Look first at a methionine on one strand of our target, its flexible, oily side chain within reach of an antibody. The target is a T9SS type A sorting domain-containing protein from Chryseobacterium scophthalmum, and the binder is an antibody Fv. Every structure and every change in binding you will meet here is computed rather than measured.

Here is the target: MILYNNPNNGNFSLKGNILEKETCTIKLYDMTGKFIHSQTLEKNKSQNIYLKEKLIRGTYMVQVNDSKNNNLANIKMIVKN

And here is the starting binder: VH: QVQLVQSGAEVKKPGSSVKVSCKAFGGTLNISFISWVRQAPGQGLEWMGRINLVDGEANYAQKFQGRVTLIADKSTNTAYMELSSLRSEDTAVYYCAGLILSEKGIEKAIWGQGTMVTVSS VL: DIQMTQSPSSLSASVGDRVTITCRASQGISKYLAWYQQKPEKAPKSLIYAASRLQSGVPSRFSGSGSGTDFTLTISSLQPEDFATYYCQQNNGLPLTFGGGTKVEIK

Backbone model:
Amino acid sequence: MILYNNPNNGNFSLKGNILEKETCTIKLYDMTGKFIHSQTLEKNKSQNIYLKEKLIRGTYMVQVNDSKNNNLANIKMIVKN
Amino acid sequence: QVQLVQSGAEVKKPGSSVKVSCKAFGGTLNISFISWVRQAPGQGLEWMGRINLVDGEANYAQKFQGRVTLIADKSTNTAYMELSSLRSEDTAVYYCAGLILSEKGIEKAIWGQGTMVTVSS
Amino acid sequence: DIQMTQSPSSLSASVGDRVTITCRASQGISKYLAWYQQKPEKAPKSLIYAASRLQSGVPSRFSGSGSGTDFTLTISSLQPEDFATYYCQQNNGLPLTFGGGTKVEIK
Repeated sequence: MILYNNPNNGNFSLKGNILEKETCTIKLYDMTGKFIHSQTLEKNKSQNIYLKEKLIRGTYMVQVNDSKNNNLANIKMIVKN
Repeated sequence: QVQLVQSGAEVKKPGSSVKVSCKAFGGTLNISFISWVRQAPGQGLEWMGRINLVDGEANYAQKFQGRVTLIADKSTNTAYMELSSLRSEDTAVYYCAGLILSEKGIEKAIWGQGTMVTVSS
Repeated sequence: DIQMTQSPSSLSASVGDRVTITCRASQGISKYLAWYQQKPEKAPKSLIYAASRLQSGVPSRFSGSGSGTDFTLTISSLQPEDFATYYCQQNNGLPLTFGGGTKVEIK
């Protein structure tokens, strides 16, 4: 599972074979553990994630789960303006 | 069904250091943080610090700043807490707690079995 | 630091009693509060998160309420397995402070 671009400006993409085969969910948290965003990903080779709110510069955690809520990945994401 | 297993009990002399391990086993692992909490005999729970397993950054309670070091080793799924300059009042059971996040904050803490550290002259 | 004041520090009760434990934060913590149960010589166990949300597998006689600074854990009909020490913990800001605990004892 790959997150790109990293660093980014709050817009990013996910790529991985499992994303073609299953409905997955992402959850975005800041480094203090505060929840920011959740999104269900439709079956597709890659996914573009666009957030309504601008993220401040910093480090974030992207948690990717499958349809049974099993954790597939925890990815460090760096946001720069 | 994630389990946290801690290293065994230790007896230490004042002025020495102790390093407690906390290893994660089993299941789907969605733990983002490991908190370290201690409990002196007959006393309440005292939060010492936590480590972010995604970036390795740690935060400490002011009381322990400078004496405690938290480390995470992703290759072995093991977190460590090292406490230096031990005193008799550091005698306690030390717990690791794995924190699971949700949209509503910390949803669950998964606790290790605890490690008794006795500091005696 | 956010201080958590828990009361009472201990109480005696009988099976079937309604038990109420309170927790007060020194500043607003919204709903970022957890309740734990600890039996002697055992690790704590998660009961409630987000002030009022029951953990999976926890009996429905446990409930939590509150927001801001004042929080309550209630056991509607105390059972023999509920004799334990209960702790609140805020997770609104670092350090993640605990209340002093409430020991629930057999009368």

I number sequentially along each chain, with H: for the heavy chain, L: for the light chain and no prefix for the target. Our methionine is M61. At the start, H:F33 and H:V54 rest against it, while H:R50 and L:N92 hydrogen-bond to the target loop running from M31 to F35. Each candidate is built on the best design so far, the incumbent, and judged against it.

We begin with H:D55L, which is predicted to be highly beneficial for binding. The aspartate, in CDR-H2, lies against M31 alone. Leucine keeps that contact and reaches T59, M61 and K76, although H:V54 lets go of K76 and H:R50 packs less against T32. Methionines and the stem of a lysine make a greasy surface, which probably suits leucine better than a charge that prefers water. This becomes the incumbent.

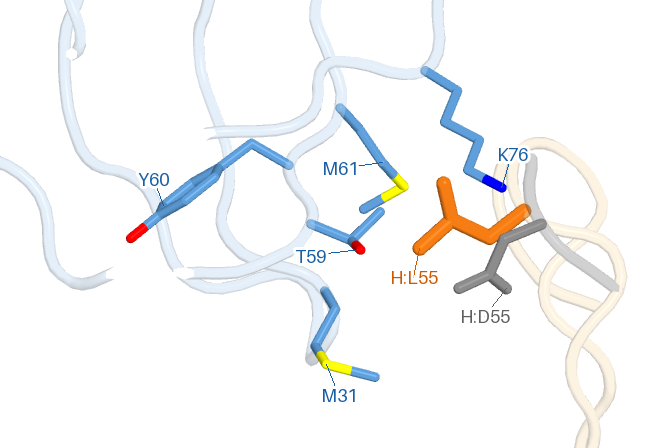
H:D55L among M31, T59, M61 and K76, with the old side chain gray, the new one orange and target residues blue. In every panel, a dashed line is a polar contact in that particular model; the text counts only contacts that most of the models share.

Engineer in H:L29E/H:S102T, and the target is expected to find a far looser partner. H:L29, in CDR-H1, packs against N71 and makes a backbone hydrogen bond to N74, while H:S102, in CDR-H3, only grazes Y29 and F35. The variant cannot be placed on the target with any confidence, so we have no new contacts to read and cannot apportion the blame.

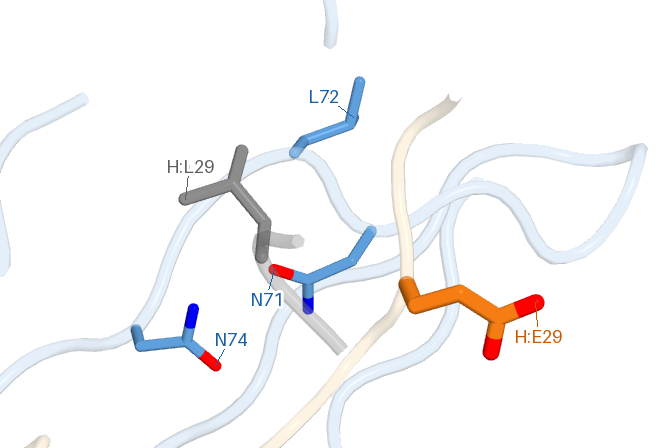
H:L29E near N71, L72 and N74, with the variant superimposed on the earlier design's pose.

Against the incumbent, H:R50D/H:S102G loses on predicted affinity. The long arginine in CDR-H2 donates a hydrogen bond to the backbone of T32, whereas the short aspartate makes no lasting contact. H:N52 also loses its bond to the backbone of M31, though L:Y32 gains K34. Glycine skims the same residues as serine did. The charge reversal may be the cost, but so may a floppier CDR-H3.

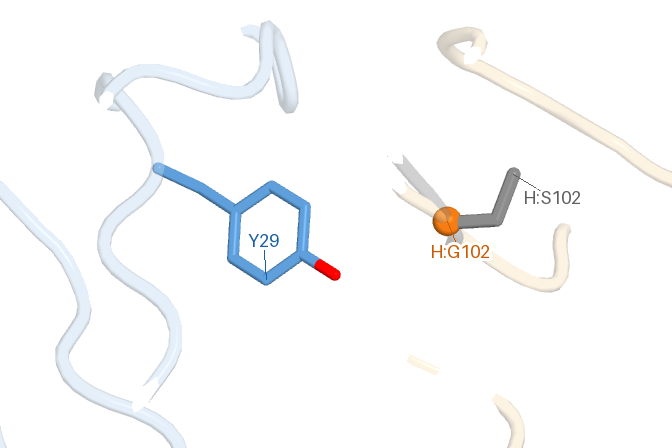
H:S102G beside Y29.

The computed effect of H:V54L/H:E57R on binding is an improvement. Both sit in CDR-H2. Valine at H:54 covers M61 and N74, and the longer leucine extends to I75 and K76, while H:L55 gives up M61. The arginine, like the glutamate before it, only brushes the target, and H:S32 gains a hydrogen bond to Q63. Fuller packing on the strands is a plausible explanation, though the mutations are not tested apart. We carry both forward.

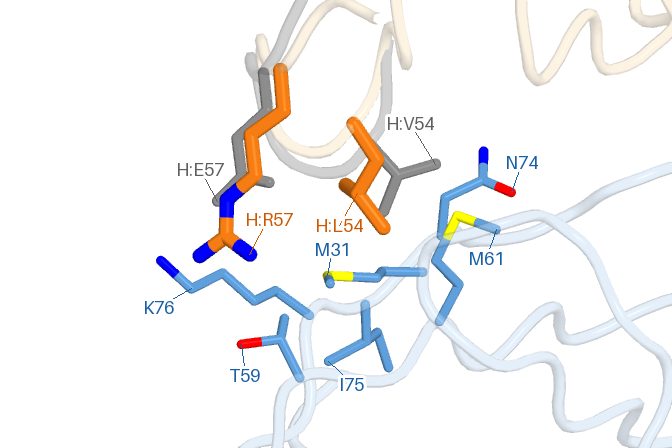
H:V54L/H:E57R with M31, T59, M61, N74, I75 and K76.

By the model's reckoning, H:K104Y/L:P95I is a stronger binder than the incumbent. Neither position, in CDR-H3 and CDR-L3 respectively, touches the target steadily before or after. Elsewhere, L:Y32 settles against K34 and L:L94 against T32, while H:N52 loses its bond to the backbone of M31. Perhaps the loops shift to bring the light chain closer, but the contacts offer no direct explanation. This is our new incumbent.

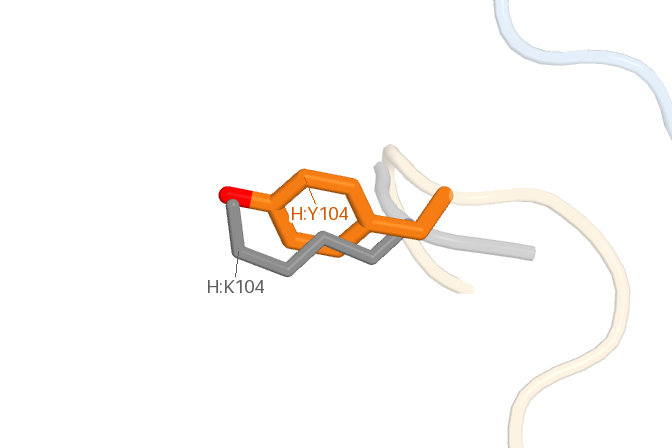
H:K104Y, with no target residue near enough to be drawn.

For binding, H:L29R is predicted to be inconsequential. Arginine still lies against N71, and a hydrogen bond to the backbone of L72 replaces the one to N74. That looks like an even trade, and we keep leucine.

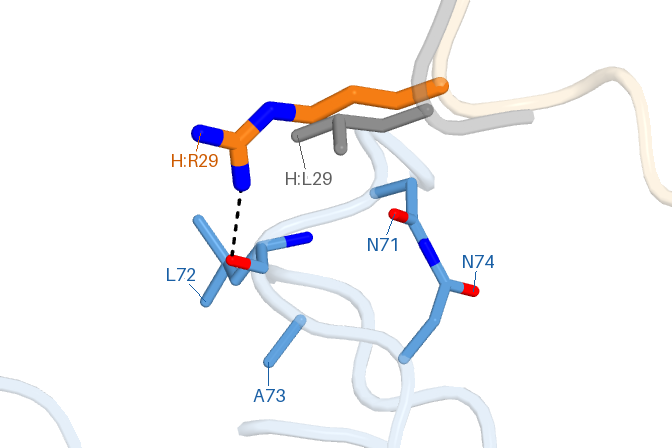
H:L29R alongside N71, L72, A73 and N74.

With H:L55D/L:L94F, the target should find an essentially unchanged partner. Restoring aspartate gives up the packing on T59 and K76 for glancing contact with M31 and K76. Meanwhile phenylalanine, in CDR-L3, adds M31 to the leucine's contact with T32. Why does undoing our first mutation cost so little? The ring may compensate, or H:55 may matter less now that H:L54 covers K76. The incumbent stays.

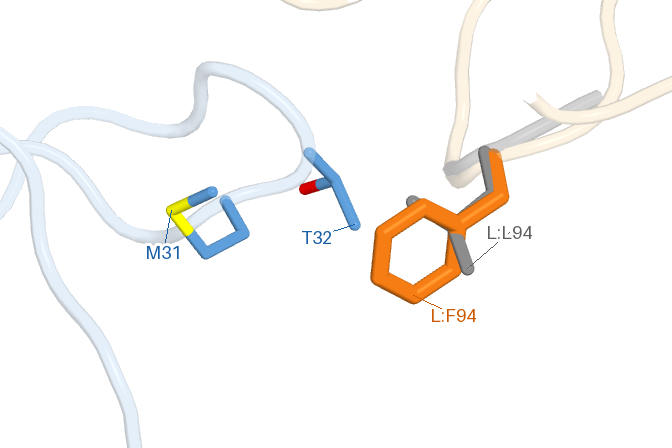
L:L94F next to M31 and T32.

H:K108Y/L:L94F ties with the incumbent on modelled affinity. H:108, in CDR-H3, makes no steady contact as lysine or tyrosine. The phenylalanine again spans M31 and T32, and H:L55 picks up M31 too. Notice that extra contact need not bring a predicted gain.

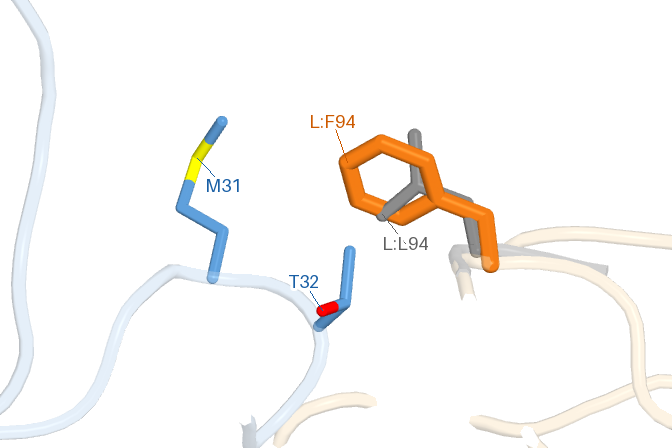
L:L94F with M31 and T32, in the candidate that also carries H:K108Y.

The predicted effect of H:L99A/L:L94F is neutral. H:99, also in CDR-H3, has no stable contact in either form. The phenylalanine and H:L55 both reach M31 again, while H:R50 loses its hydrogen bond to T32, which suggests that this bond is not indispensable. L:L94F has now tied in every pairing, and we leave it behind.

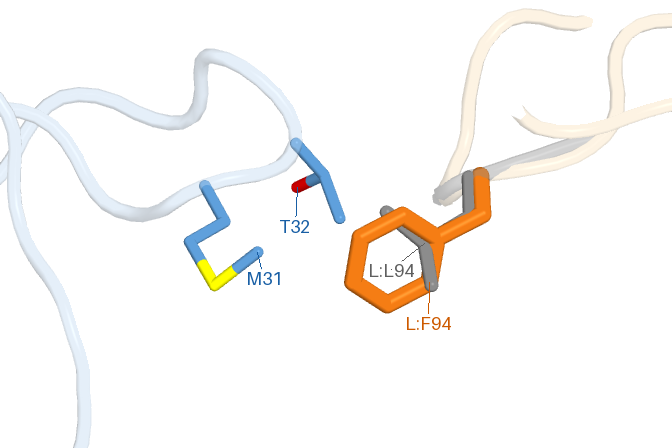
L:L94F with M31 and T32, in the candidate that also carries H:L99A.

The model rates H:L29F/H:G105W a much weaker binder than the incumbent. Phenylalanine at H:29 loses the contacts with N71 and N74, although H:N30 takes up N71. In CDR-H3, a glycine that just grazes G33 becomes a tryptophan pressed against T32, G33 and K34. That bulk may crowd the target loop, or the backbone may need glycine's freedom, but we cannot clear the phenylalanine either.

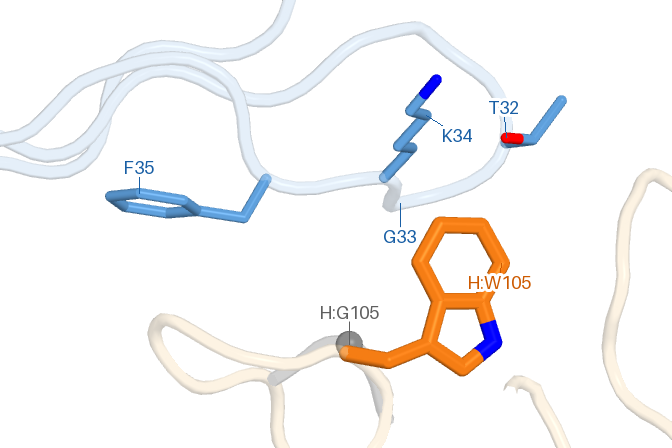
H:G105W against T32, G33, K34 and F35.

H:F33H is predicted to be severely harmful to binding, and here we have a single mutation to interpret. This CDR-H1 phenylalanine lies across T32, G33 and M61, bridging loop and strand. Histidine makes only faint contact with M31 and M61, and the bond from H:S32 to Q63 disappears. A glycine leaves its backbone open for a flat ring to rest on, and methionine pairs well with aromatics. The smaller, more polar histidine apparently cannot fill that role.

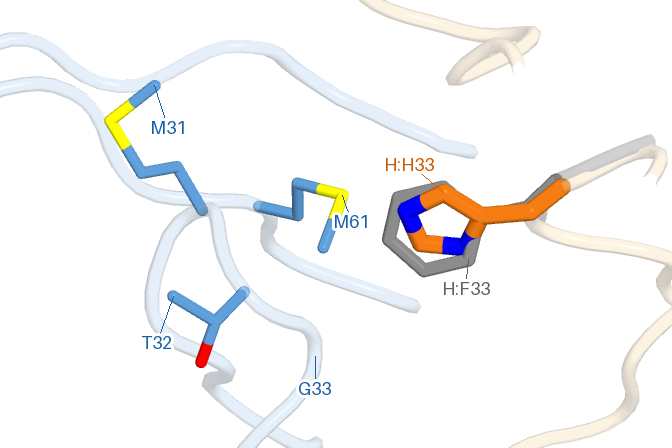
H:F33H among M31, T32, G33 and M61.

Put in H:L29Q/H:L54W, and the target is expected to find a looser partner. Glutamine preserves the contacts of H:L29, which points suspicion at the tryptophan. It keeps M61 and N74 but trades I75 and K76 for V62 and Q63, and H:S32 loses its bond to Q63. The large ring seems unable to lie where leucine does.

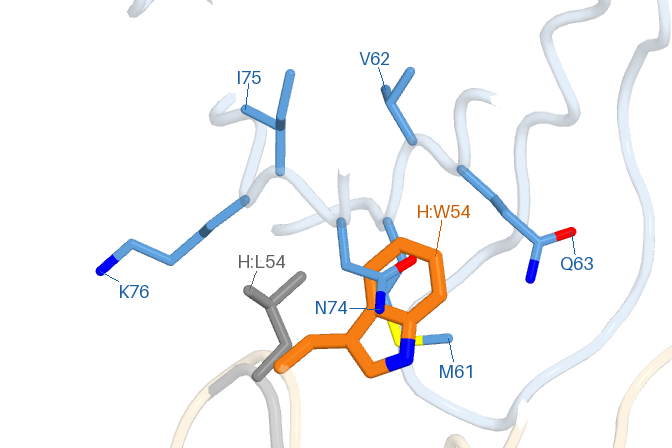
H:L54W with M61, V62, Q63, N74, I75 and K76.

Against the incumbent, H:L29H ties on predicted affinity. Histidine holds neither N71 nor N74 steadily, so those contacts appear to be worth little. Their loss alone is therefore unlikely to explain the earlier drop with phenylalanine here. Leucine stays.

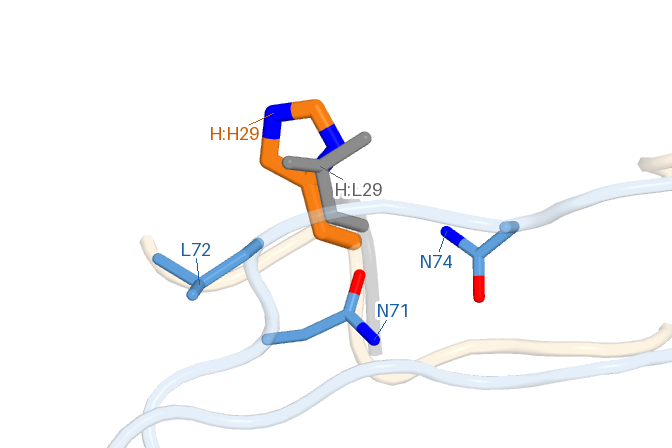
H:L29H near N71, L72 and N74.

The computed effect of H:F33I/H:S102Y is a large reduction in binding. Isoleucine only skims T32, G33 and M61, and tyrosine merely brushes Y29 and N69, where serine brushed Y29 and F35. H:R50 gains packing on T32, but H:S32 loses Q63 and H:L54 loses K76. Although the tyrosine may contribute, I infer that being hydrophobic is not enough at H:33, and that the ring's shape matters.

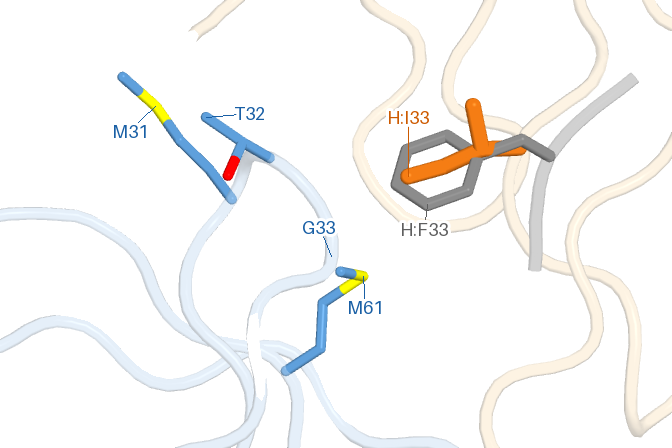
H:F33I among M31, T32, G33 and M61.

By the model's reckoning, H:L29Y/H:F33N binds far more weakly than the incumbent. No reliable pose emerges, so we cannot say what becomes of the contacts at N71 and N74, or those at T32, G33 and M61. A small polar asparagine replacing the phenylalanine could be enough, given what histidine does there, but the tyrosine's share is unknown.

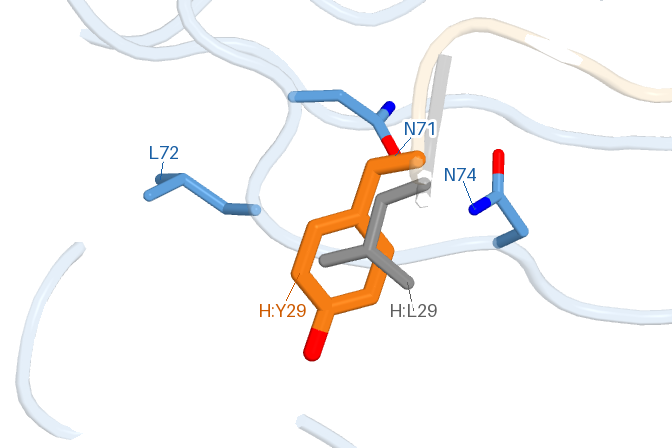
H:L29Y near N71, L72 and N74, with the variant overlaid on the earlier design's pose.

H:L55V/H:S102N makes no appreciable difference to predicted binding. The shorter valine keeps K76 and gives up T59, while asparagine grazes Y29 and F35 just as serine does. Both positions seem to tolerate modest changes, and the incumbent remains.

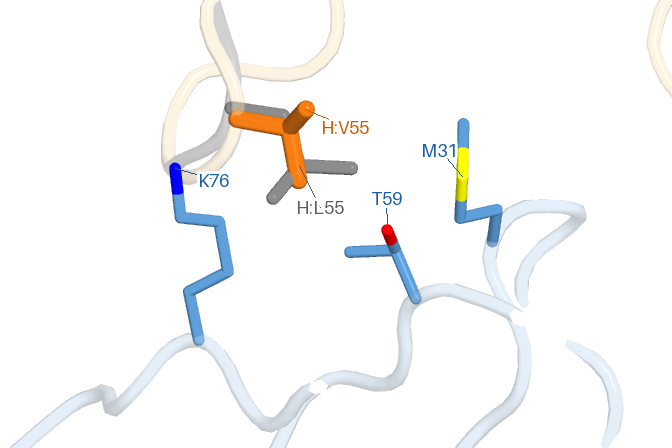
H:L55V with M31, T59 and K76.

Given H:L54Y/L:G93A, the target should find a looser partner. Tyrosine keeps M61, N74 and I75, adds V62 and even hydrogen-bonds to N74. But like tryptophan, it loses K76, and the bond from H:S32 to Q63 goes too. In CDR-L3, alanine loses glycine's faint touch on T32, while H:N30 gains N71. A large aromatic at H:54 again looks like a poor fit, though the alanine may share the cost.

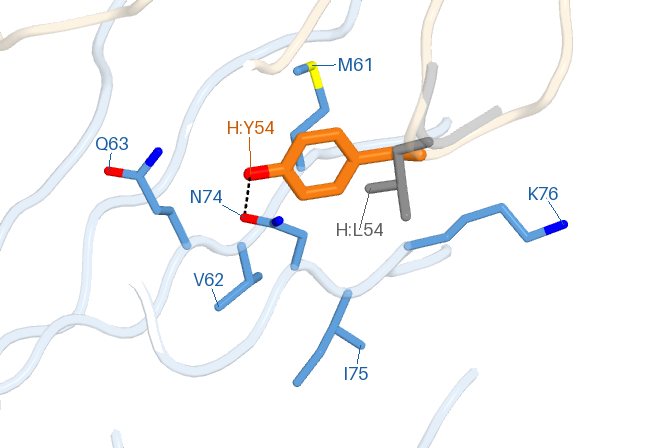
H:L54Y with M61, V62, Q63, N74, I75 and K76.

So the best design overall carries H:V54L/H:D55L/H:E57R/H:K104Y/L:P95I. It is predicted to bind far better than the starting antibody, with a confidently modelled interface.

Here is its sequence: VH: QVQLVQSGAEVKKPGSSVKVSCKAFGGTLNISFISWVRQAPGQGLEWMGRINLLLGRANYAQKFQGRVTLIADKSTNTAYMELSSLRSEDTAVYYCAGLILSEYGIEKAIWGQGTMVTVSS VL: DIQMTQSPSSLSASVGDRVTITCRASQGISKYLAWYQQKPEKAPKSLIYAASRLQSGVPSRFSGSGSGTDFTLTISSLQPEDFATYYCQQNNGLILTFGGGTKVEIK

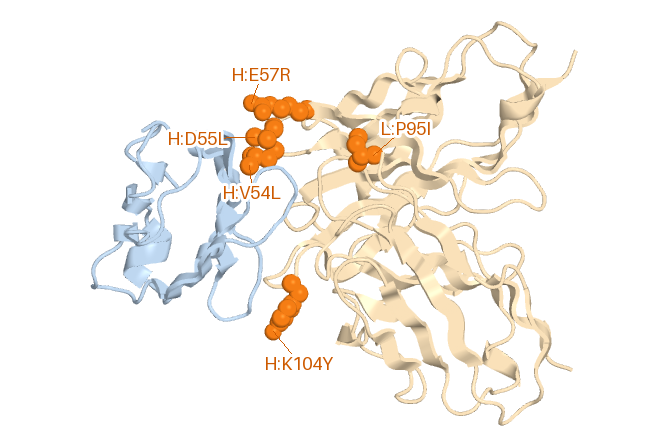
The whole final complex, with the target pale blue, the binder pale orange and the side chains that differ from the start as orange spheres.

What, then, does this target want? The predictions favor nonpolar cover around the methionine we began with: phenylalanine at H:33, bridging M61 to T32 and G33, and leucine at H:54, reaching from M61 to K76. Leucine at H:55 brings a large predicted gain at first, though the later design tolerates valine or aspartate there, each alongside another mutation.

Around that core, the favored design hydrogen-bonds through H:S32 to Q63, H:R50 to the backbone of T32 and L:N92 to K34. H:R57, H:L101, H:E103, L:Y32 and L:L94 pack along the target loop and neighboring Y29. H:Y104 and L:I95 are favored as a pair, apparently indirectly, while H:29 accepts leucine, arginine or histidine.

Above all, the predictions argue against replacing H:F33. More tentatively, since these mutations come only in pairs, they disfavor large aromatics at H:54, tryptophan at H:105, aspartate at H:50, and glutamate, phenylalanine or tyrosine at H:29. They favor side chains that fit the surface around M61 over ones that simply add bulk.